The starting design is a nanobody (VHH) of 115 residues, and its target is a nitroreductase family deazaflavin-dependent oxidoreductase from Amycolatopsis. The structures described here are modelled and the verdicts on binding are calculated; nothing has been measured. Residues are numbered sequentially along each chain as shown.

Target sequence: MIFLTTTGARTGKKHRVTLGALDIDGRLVVVASAMGSPKHPAWYHNLRHNPLVTVETEAETFEAEAVLPPDRDELFAAVVEREPGFADYQARTTRVLPVVELRRLDG

Starting nanobody: QVQLQESGGGLVQAGGSLRLSCAVSGITVSTALMYWYRQAPGKQRELVAIIASSGRILYADSAKGRFTISRDNTKNTVYLQMDNLKPEDTAVYYCNATKNYELYWGQGTQVTVSS

Predicted structure:
């Protein structure tokens, strides 16, 4: 679990959410599943507008760039292998669930 | 225009086998994430198997050891070989694909396994 802070696309206000995150071969990823709801979650829209995010883990807080990797489909398969429930979320909706990689910035 | 068309369903005795086909047009199966899902009456759709462009394959626990997903890139077709079928495998089976943030579903094919 992590806390992800994004910047509101219209308002500029900070939005902090709790997300499950996975480490896939050294890549930190989160899935914009919203449990299969028909709309992308607000935090996904926010990071599409401003990819600078703050990540809080149990051990540290850091700034990251949120990236939509070109190998999304392969990453999603790896996510499903670890957490099969994401395939169920995908089946509940007509939108493709985004996979977002959080790349740490050095400062 | 993208189309996914399932075929190969039918009625089979328990312990029998069926091979489902998903003929695809409009996208190339070798570059997409291809899925089989199933839905029994009164239940939610559930994953059966995935084959990714890399050839990575995943099975749901209910399918492991009995079902095999494969693809034939020259026919642009994905298959689900189902062996040792059980009555609880009775469902409509759906082919599904994602590519380039687009989602495509087939119409489904009925599989009925009698005891």
């Amino acid at each position: 679990m992590i806390f992800l802070t994004t910047t509101g696309a219209r308002t500029g206000k900070k939005h902090r959410v709790t997300l499950g995150a996975l480490d896939i071969d050294g890549r930190l990823v989160v899935v914009a599943s919203a449990m299969g709801s028909p709309k992308h979650p607000a935090w996904y829209h926010n990071l599409r507008h401003n990819p600078l995010v703050t990540v809080e883990t149990e051990a540290e807080t850091f700034e990251a760039e949120a990236v939509l990797p070109p190998d999304r489909d392969e990453l999603f398969a790896a996510v499903v292998e670890r957490e099969p429930g994401f395939a169920d979320y995908q089946a509940r909706t007509t939108r493709v669930l985004p996979v977002v990689e959080l790349r740490r910035l050095d400062g | 225009q993208v189309q996914l068309q399932e075929s190969g369903g039918g009625l089979v005795q328990a312990g029998g086998s069926l091979r489902l086909s998903c003929a695809v047009s409009g996208i190339t199966v070798s570059t997409a994430l291809m899925y089989w899902y199933r839905q029994a009456p009164g239940k939610q759709r559930e994953l059966v198997a995935i084959i990714a462009s890399s050839g990575r394959i995943l099975y749901a626990d209910s399918a492991k050891g009995r079902f095999t997903i494969s693809r034939d890139n020259t026919k642009n077709t994905v298959y689900l070989q189902m062996d040792n079928l059980k009555p609880e495998d009775t469902a409509v089976y759906y082919c599904n694909a994602t590519k380039n943030y687009e989602l495509y579903w087939g119409q489904g094919t009925q599989v009925t396994v009698s005891s």

The nanobody sits on a mostly helical face of the target, running from R72 to E81 and from A87 to R92, and reaches into the loop that follows, T93 to P98. The surface is mixed: acidic residues (D73, E74, E81) lie among small nonpolar ones (A77, A78, V80, A87, A91). CDR1 places L33 against the target's D73. In CDR2, I50 packs on V80, L58 on V80 and E81, S54 hydrogen-bonds to E74, and R56 forms salt bridges with E74 and E81 while covering A77 and A78. In CDR3, T98 hydrogen-bonds to D73, Y101 packs on R72, V96 and P98, and L103 packs on T94. The framework helps too: Y37 hydrogen-bonds to the backbone of A87 and packs on A91, and L47 also packs on A87.

The first round pairs S53→K in CDR2 with L103→Q in CDR3. The pair ranks worse in the predictions, so the parent stays. S53 has only a slight contact with the target's E74, and K53 adds a hydrogen bond to E74 through its backbone. L103 packs on T94; Q103 instead hydrogen-bonds to the backbone of T93 and T94 and packs on V96. Elsewhere, T98 loses its hydrogen bond to D73. New polar contacts probably don't repay what is lost, though the two mutations can't be judged apart.

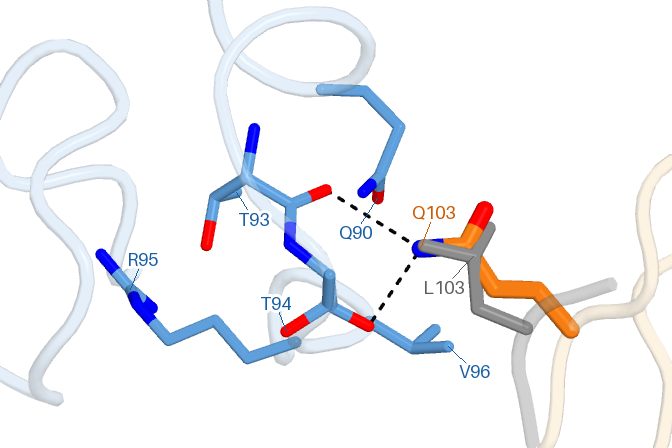
Close-up of L103→Q on the binder, old side chain gray and new one orange, with target residues Q90, T93, T94, R95 and V96 in blue. Each close-up shows one of several predicted models, with close polar atoms joined by dashes; the text goes by what most predictions agree on, which may be fewer bonds.

Next come L33→W in CDR1 and L58→Q in CDR2. Predicted affinity decreases sharply, and the parent is kept. L33 packs on the target's D73 and L58 on V80 and E81, but the model finds no trustworthy placement for the double mutant, so there are no new contacts to read. One likely factor is size: tryptophan is much bulkier than the leucine it replaces. The share owed to Q58 stays unknown.

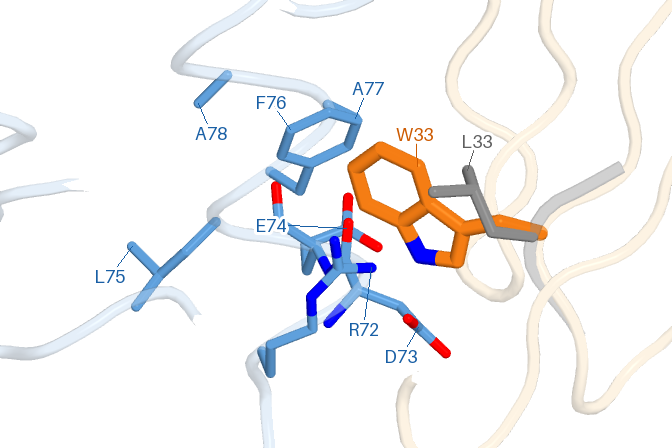
Close-up of L33→W on the binder, laid onto the earlier design's pose, with target residues R72, D73, E74, L75, F76, A77 and A78.

This round has a single mutation, I50→Y in CDR2. It is computed to be strongly unfavorable, and I50 remains. The isoleucine packs on V80 of the target, a match of two branched, nonpolar side chains. With tyrosine there, the complex is no longer modelled with confidence. Tyrosine is larger and carries a hydroxyl, so it probably suits this nonpolar contact poorly. Since nothing else changes, the predicted loss belongs to this position.

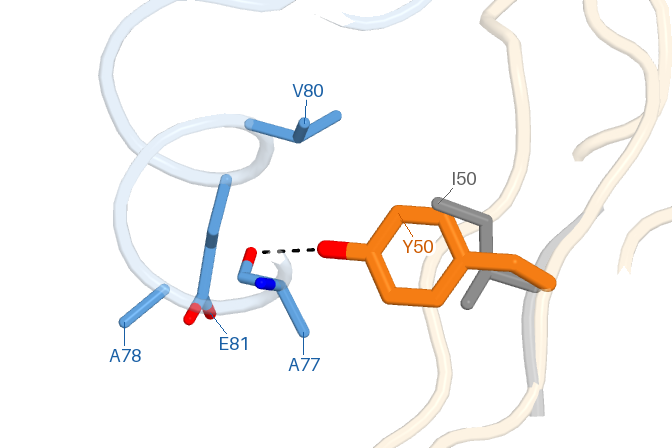
Close-up of I50→Y on the binder, with target residues A77, A78, V80 and E81.

Y35→A in CDR1 and R56→G in CDR2 are tried together. The pair underperforms the parent by a wide margin in silico and is dropped. Y35 only grazes the target's R72, F76 and Q90, whereas R56 holds salt bridges with E74 and E81 and covers A77 and A78. The variant gives no dependable binding pose. Glycine has no side chain, so it can't supply the positive charge these two acids face, which may explain much of the drop; the alanine's part is untested.

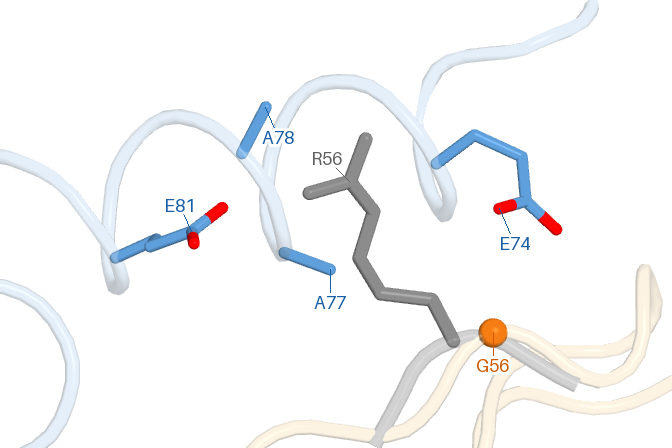
Close-up of R56→G on the binder, with target residues E74, A77, A78 and E81.

A52→Y in CDR2 is now combined with L103→F in CDR3. The double mutant ranks far worse by prediction, and the parent carries on. A52 is a small residue lightly touching the target's E74 and A77, and L103 packs on T94. Neither replacement can be placed reliably. Both put a bulky aromatic ring where a smaller side chain was, so crowding is a reasonable guess, but the round doesn't show which ring matters more.

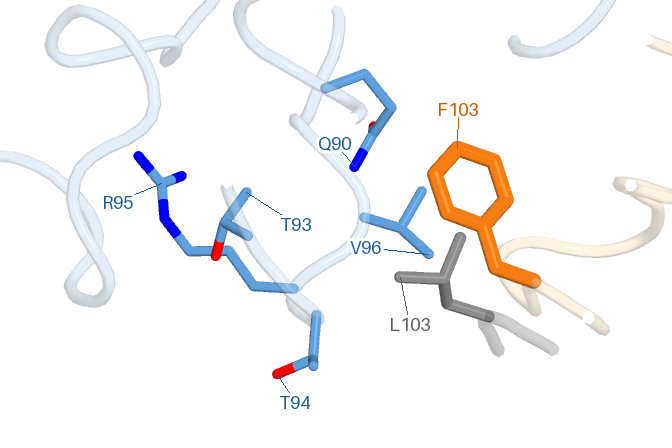
Close-up of L103→F on the binder, with target residues Q90, T93, T94, R95 and V96.

In this round S53→P in CDR2 accompanies Y101→M in CDR3. Predicted affinity increases markedly, so both mutations are carried forward in a new parent. S53 has a faint contact with the target's E74, and P53 has similarly faint ones with D73 and E74. M101 packs on R72, V96 and P98, exactly the residues Y101 covered. Methionine's nonpolar side chain may suit V96 and P98 well, but the listed contacts hardly change and don't account for so large a gain. Nor can credit be divided between the two.

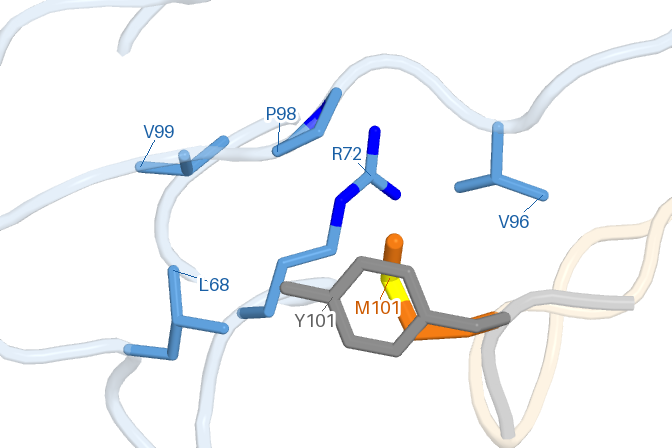
Close-up of Y101→M on the binder, with target residues L68, R72, V96, P98 and V99.

L33→Y in CDR1 and S54→G in CDR2 follow. Together they are computed to be highly unfavorable, and the parent is retained. In this parent L33 packs on the target's D73 and F76, while S54 hydrogen-bonds to E74 with both backbone and side chain. Y33 packs on D73, E74 and A77, but G54 has no lasting contact. R56 loses its salt bridge with E74, and T98 loses its hydrogen bond to D73 and its packing on V96. The framework gains some contacts, Q44 with R92 and R45 with A91. Glycine can't replace the serine's side-chain hydrogen bond, a plausible part of the loss.

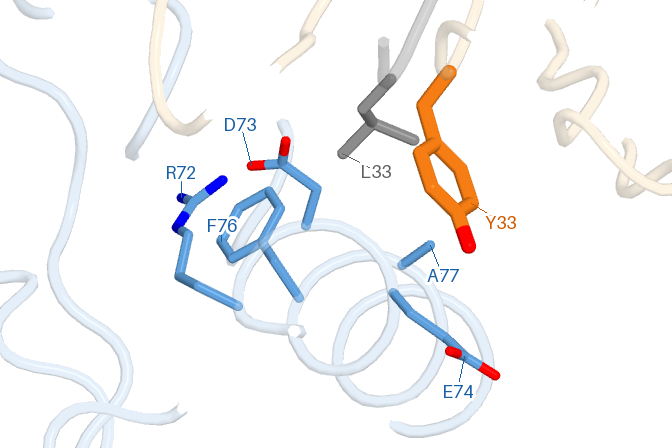
Close-up of L33→Y on the binder, with target residues R72, D73, E74, F76 and A77.

Two neighbors in CDR2 change at once, P53→Y and S54→Y. The variant falls far below the parent in silico, and P53 and S54 stay. P53 sits lightly near the target's D73 and E74, and S54 makes the two kinds of hydrogen bond to E74. With two tyrosines the model can't settle on an arrangement. Tyrosine can hydrogen-bond too, so lost polarity isn't an obvious cause; the added bulk is the likelier one.

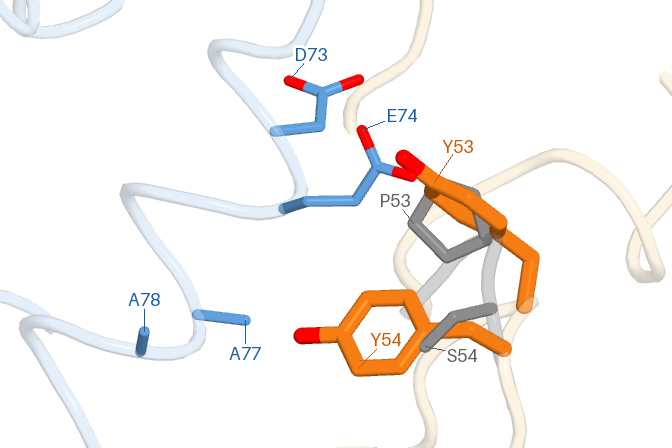
Close-up of P53→Y and S54→Y on the binder, with target residues D73, E74, A77 and A78.

N100→T in CDR3 is tested alone. It ranks worse than the parent in the predictions, so N100 stays. The asparagine makes only a passing contact with the target's D73, and T100 gains a hydrogen bond to D73 through its backbone. In exchange, T98 no longer packs on V96, nor M101 on R72. The new hydrogen bond apparently doesn't make up for the packing lost at its neighbors.

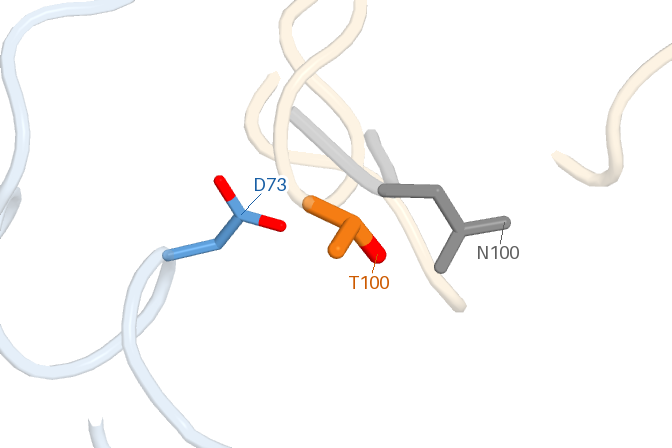
Close-up of N100→T on the binder, with target residue D73.

The following round joins L33→N in CDR1 to L103→F in CDR3. Predicted affinity decreases by a large amount, and neither mutation is kept. L33 packs on the target's D73 and F76, and L103 on T94; the double mutant has no placement worth trusting. Asparagine is polar and shorter than leucine, so it probably covers F76 less well. L103→F has now appeared in two failing pairs, but never by itself.

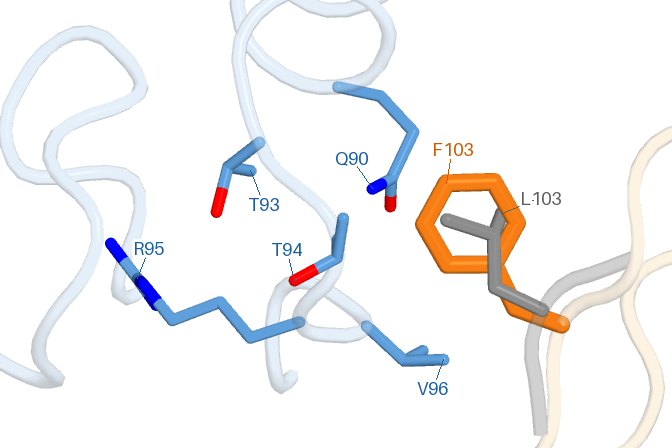
Close-up of L103→F on the binder, with target residues Q90, T93, T94, R95 and V96.

L58→V in CDR2 is a small change, from one nonpolar side chain to a slightly shorter one. It is computed to be favorable, and V58 joins the parent. L58 packs on the target's V80 and E81, while V58 keeps only the contact with E81. The contacts therefore shrink as the prediction improves, and they don't explain why. What can be said is that, by prediction, this position accepts a smaller nonpolar residue.

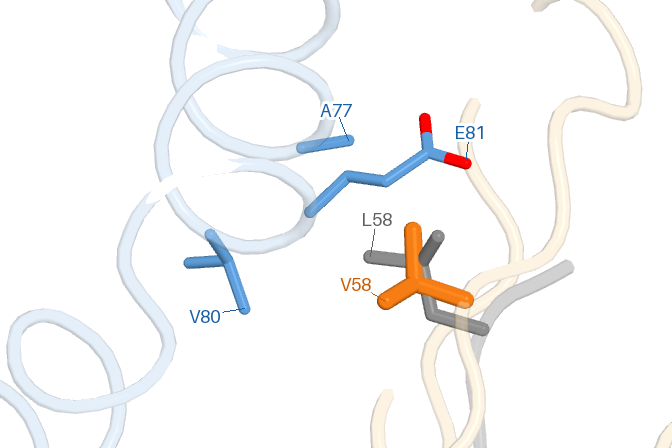
Close-up of L58→V on the binder, with target residues A77, V80 and E81.

Two CDR3 positions now become valine, T98→V and L103→V. The pair ranks far worse by prediction, and the parent keeps T98 and L103. T98 hydrogen-bonds to the target's R72 and D73 and packs on V96; V98 retains only the packing. V103 leaves T94 for V96, M101 loses P98, and W105 picks up A91. Valine is shorter than leucine, which may be why the hold on T94 goes, but this round can't divide the blame between the two positions.

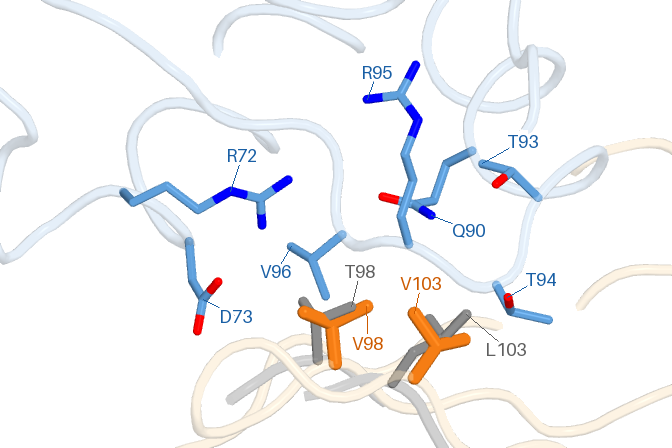
Close-up of T98→V and L103→V on the binder, with target residues R72, D73, Q90, T93, T94, R95 and V96.

L33→K in CDR1 is made on its own. It underperforms the parent badly in silico, so the leucine stays. L33 packs on the target's D73 and F76. A lysine might be expected to like the acid D73, yet the model yields no reliable pose for it. A charged side chain is probably a poor substitute for a nonpolar one beside F76, whatever it could offer D73.

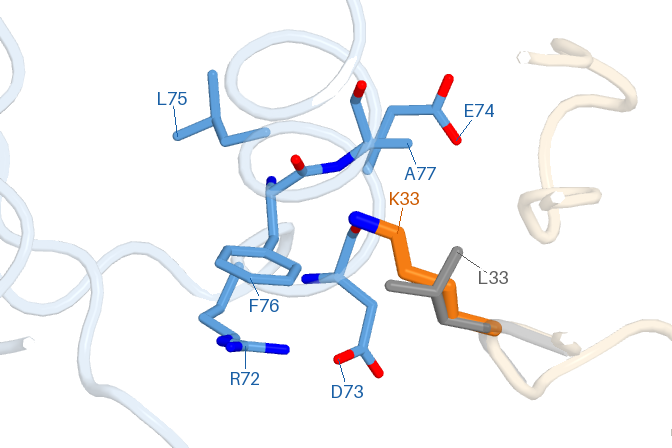
Close-up of L33→K on the binder, laid onto the earlier design's pose, with target residues R72, D73, E74, L75, F76 and A77.

Y35→L in CDR1 is paired with T98→V in CDR3. Predicted affinity increases, and both mutations enter the parent. On paper the interface gets thinner. Y35 packs on the target's F76, but L35 has no steady contact; V98 keeps the packing on V96 without T98's hydrogen bonds to R72 and D73. L33 also leaves F76, and R56 gives up its salt bridge with E74 and its packing on A77. These contacts don't explain the gain. They do suggest that T98's hydrogen bonds are dispensable, at least alongside L35.

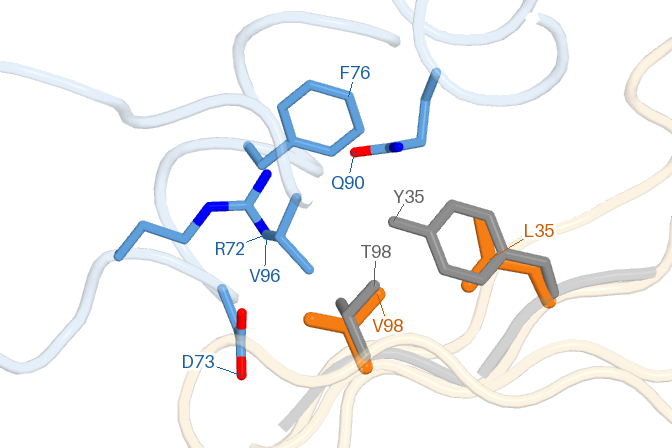
Close-up of T98→V and Y35→L on the binder, with target residues R72, D73, F76, Q90 and V96.

A52→T in CDR2 goes with L103→Y in CDR3. The pair ranks worse in the predictions, and the parent is unchanged. A52 lightly touches the target's E74 and A77, whereas T52 hydrogen-bonds to E74 and packs on it. L103 packs on T94; Y103 turns to Q90 and V96. I50 and V58 both gain packing on A77, and P53 loses D73. More contacts are gained than lost, so the tally doesn't explain the result, though giving up T94 is one possible cost.

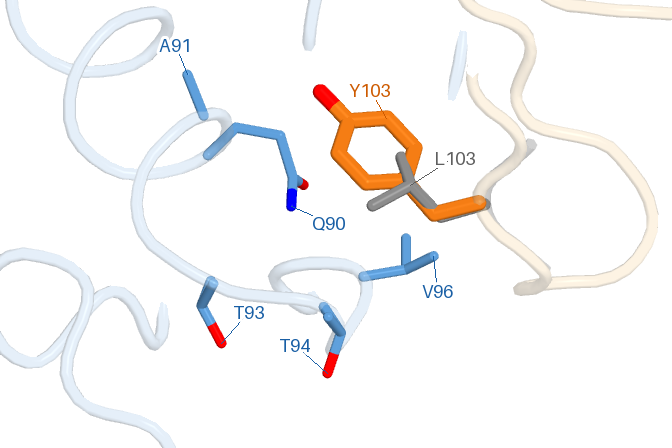
Close-up of L103→Y on the binder, with target residues Q90, A91, T93, T94 and V96.

I50→E puts an acid in the middle of CDR2. It is computed to be very unfavorable, and I50 is kept. The isoleucine packs on the target's V80; E50 packs on both A77 and V80, and R56 regains its salt bridge with E74 and its packing on A77. Even with these additions the predicted loss is large. The likely reason is that a negative charge is badly matched to the nonpolar A77 and V80.

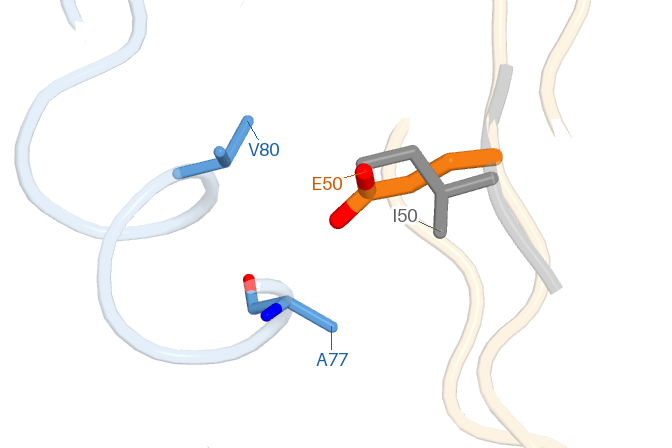
Close-up of I50→E on the binder, with target residues A77 and V80.

V58→K in CDR2 and K99→N in CDR3 are introduced together. The double mutant ranks far below the parent by prediction and is set aside. V58 packs on the target's E81, and so does K58, despite its opposite charge. K99 only brushes D73, and N99 has no stable contact at all. Asparagine removes a positive charge close to an acid, which may cost something, but such small contact changes don't account for the size of the drop.

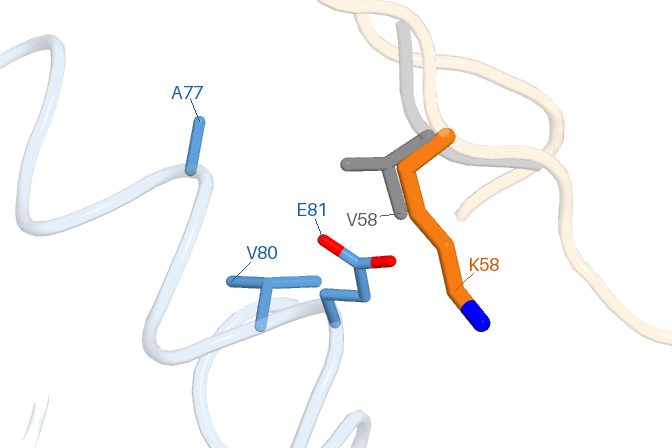
Close-up of V58→K on the binder, with target residues A77, V80 and E81.

E102→D in CDR3 shortens an acidic side chain and keeps its charge. In silico it performs about the same as the parent, which therefore stands. E102 has a marginal contact with the target's V96, and D102 has the same one. With charge and contact both preserved, a neutral prediction is unsurprising.

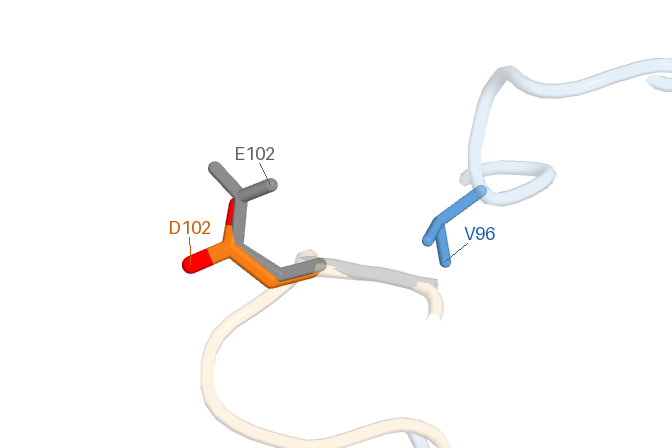
Close-up of E102→D on the binder, with target residue V96.

L33→K returns, this time on a parent that carries L35 and V98. Once more predicted affinity decreases greatly, and L33 remains. Here the leucine packs on the target's D73 alone, without F76, and the lysine variant again lacks a believable pose. The changed surroundings don't make this lysine acceptable, which supports the idea that the position needs a nonpolar side chain more than a charge to face D73.

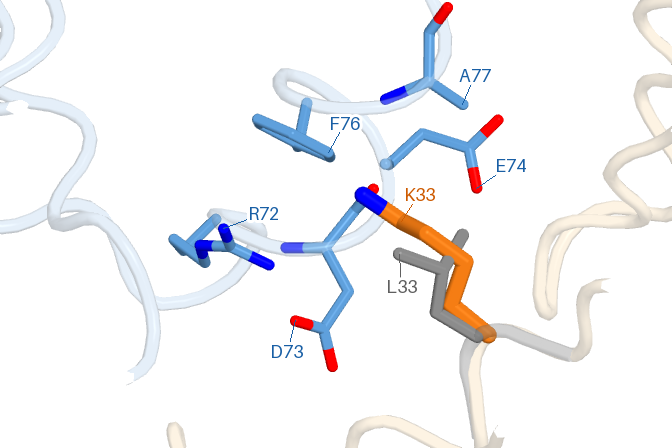
Close-up of L33→K on the binder, laid onto the earlier design's pose, with target residues R72, D73, E74, F76 and A77.

The best design overall is thus the parent carrying Y35→L, S53→P, L58→V, T98→V and Y101→M, and it ranks far better than the starting nanobody in the predictions.

Best nanobody: QVQLQESGGGLVQAGGSLRLSCAVSGITVSTALMLWYRQAPGKQRELVAIIAPSGRIVYADSAKGRFTISRDNTKNTVYLQMDNLKPEDTAVYYCNAVKNMELYWGQGTQVTVSS

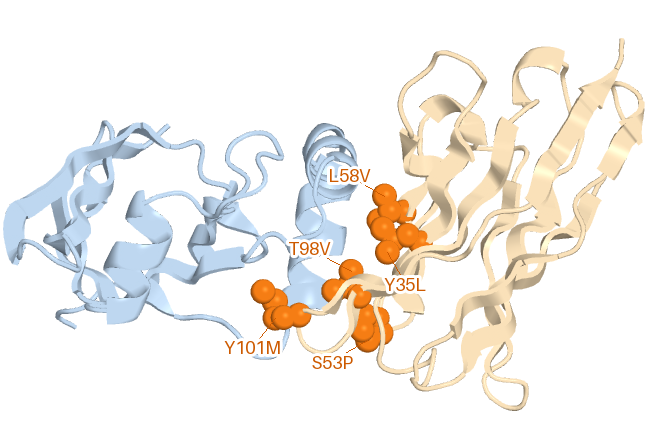
The whole complex, with the target in pale blue, the binder in pale orange and the side chains that differ from the start as orange spheres.

What this target wants, as far as the predictions show, is a compact nonpolar core with a few well-placed polar contacts around it. I50, packed on the target's V80, is the clearest case: tyrosine and glutamate each fail there alone. L33, against D73, is nearly as clear. Lysine fails alone in two parents, and tryptophan, tyrosine and asparagine fail in pairs, so the predictions favor keeping leucine. Position 58 favors a modest nonpolar residue, with valine ahead of leucine; glutamine and lysine appear only in failing pairs.

Around that core, S54 hydrogen-bonds to E74 and R56 forms a salt bridge with E81. Replacing either coincides with large predicted losses, always with a second mutation present, so keeping both is prudent rather than proven. In CDR3, M101 packs on V96 and P98, V98 on V96, and L103 on T94. No replacement at 103 has helped, whether glutamine, phenylalanine, valine or tyrosine, but none was tried alone. V98 appears in one failing pair and one successful pair, so its value may depend on its partner. P53 and M101 arrived together and share their credit, as do L35 and V98.

The predictions advise against charge at positions 33 and 50, and give reason for caution with large aromatics in CDR2. They also warn against counting contacts: N100→T gains a hydrogen bond and ranks worse, while L58→V loses packing and ranks better. Here the fit of the whole interface seems to matter more than any single added contact.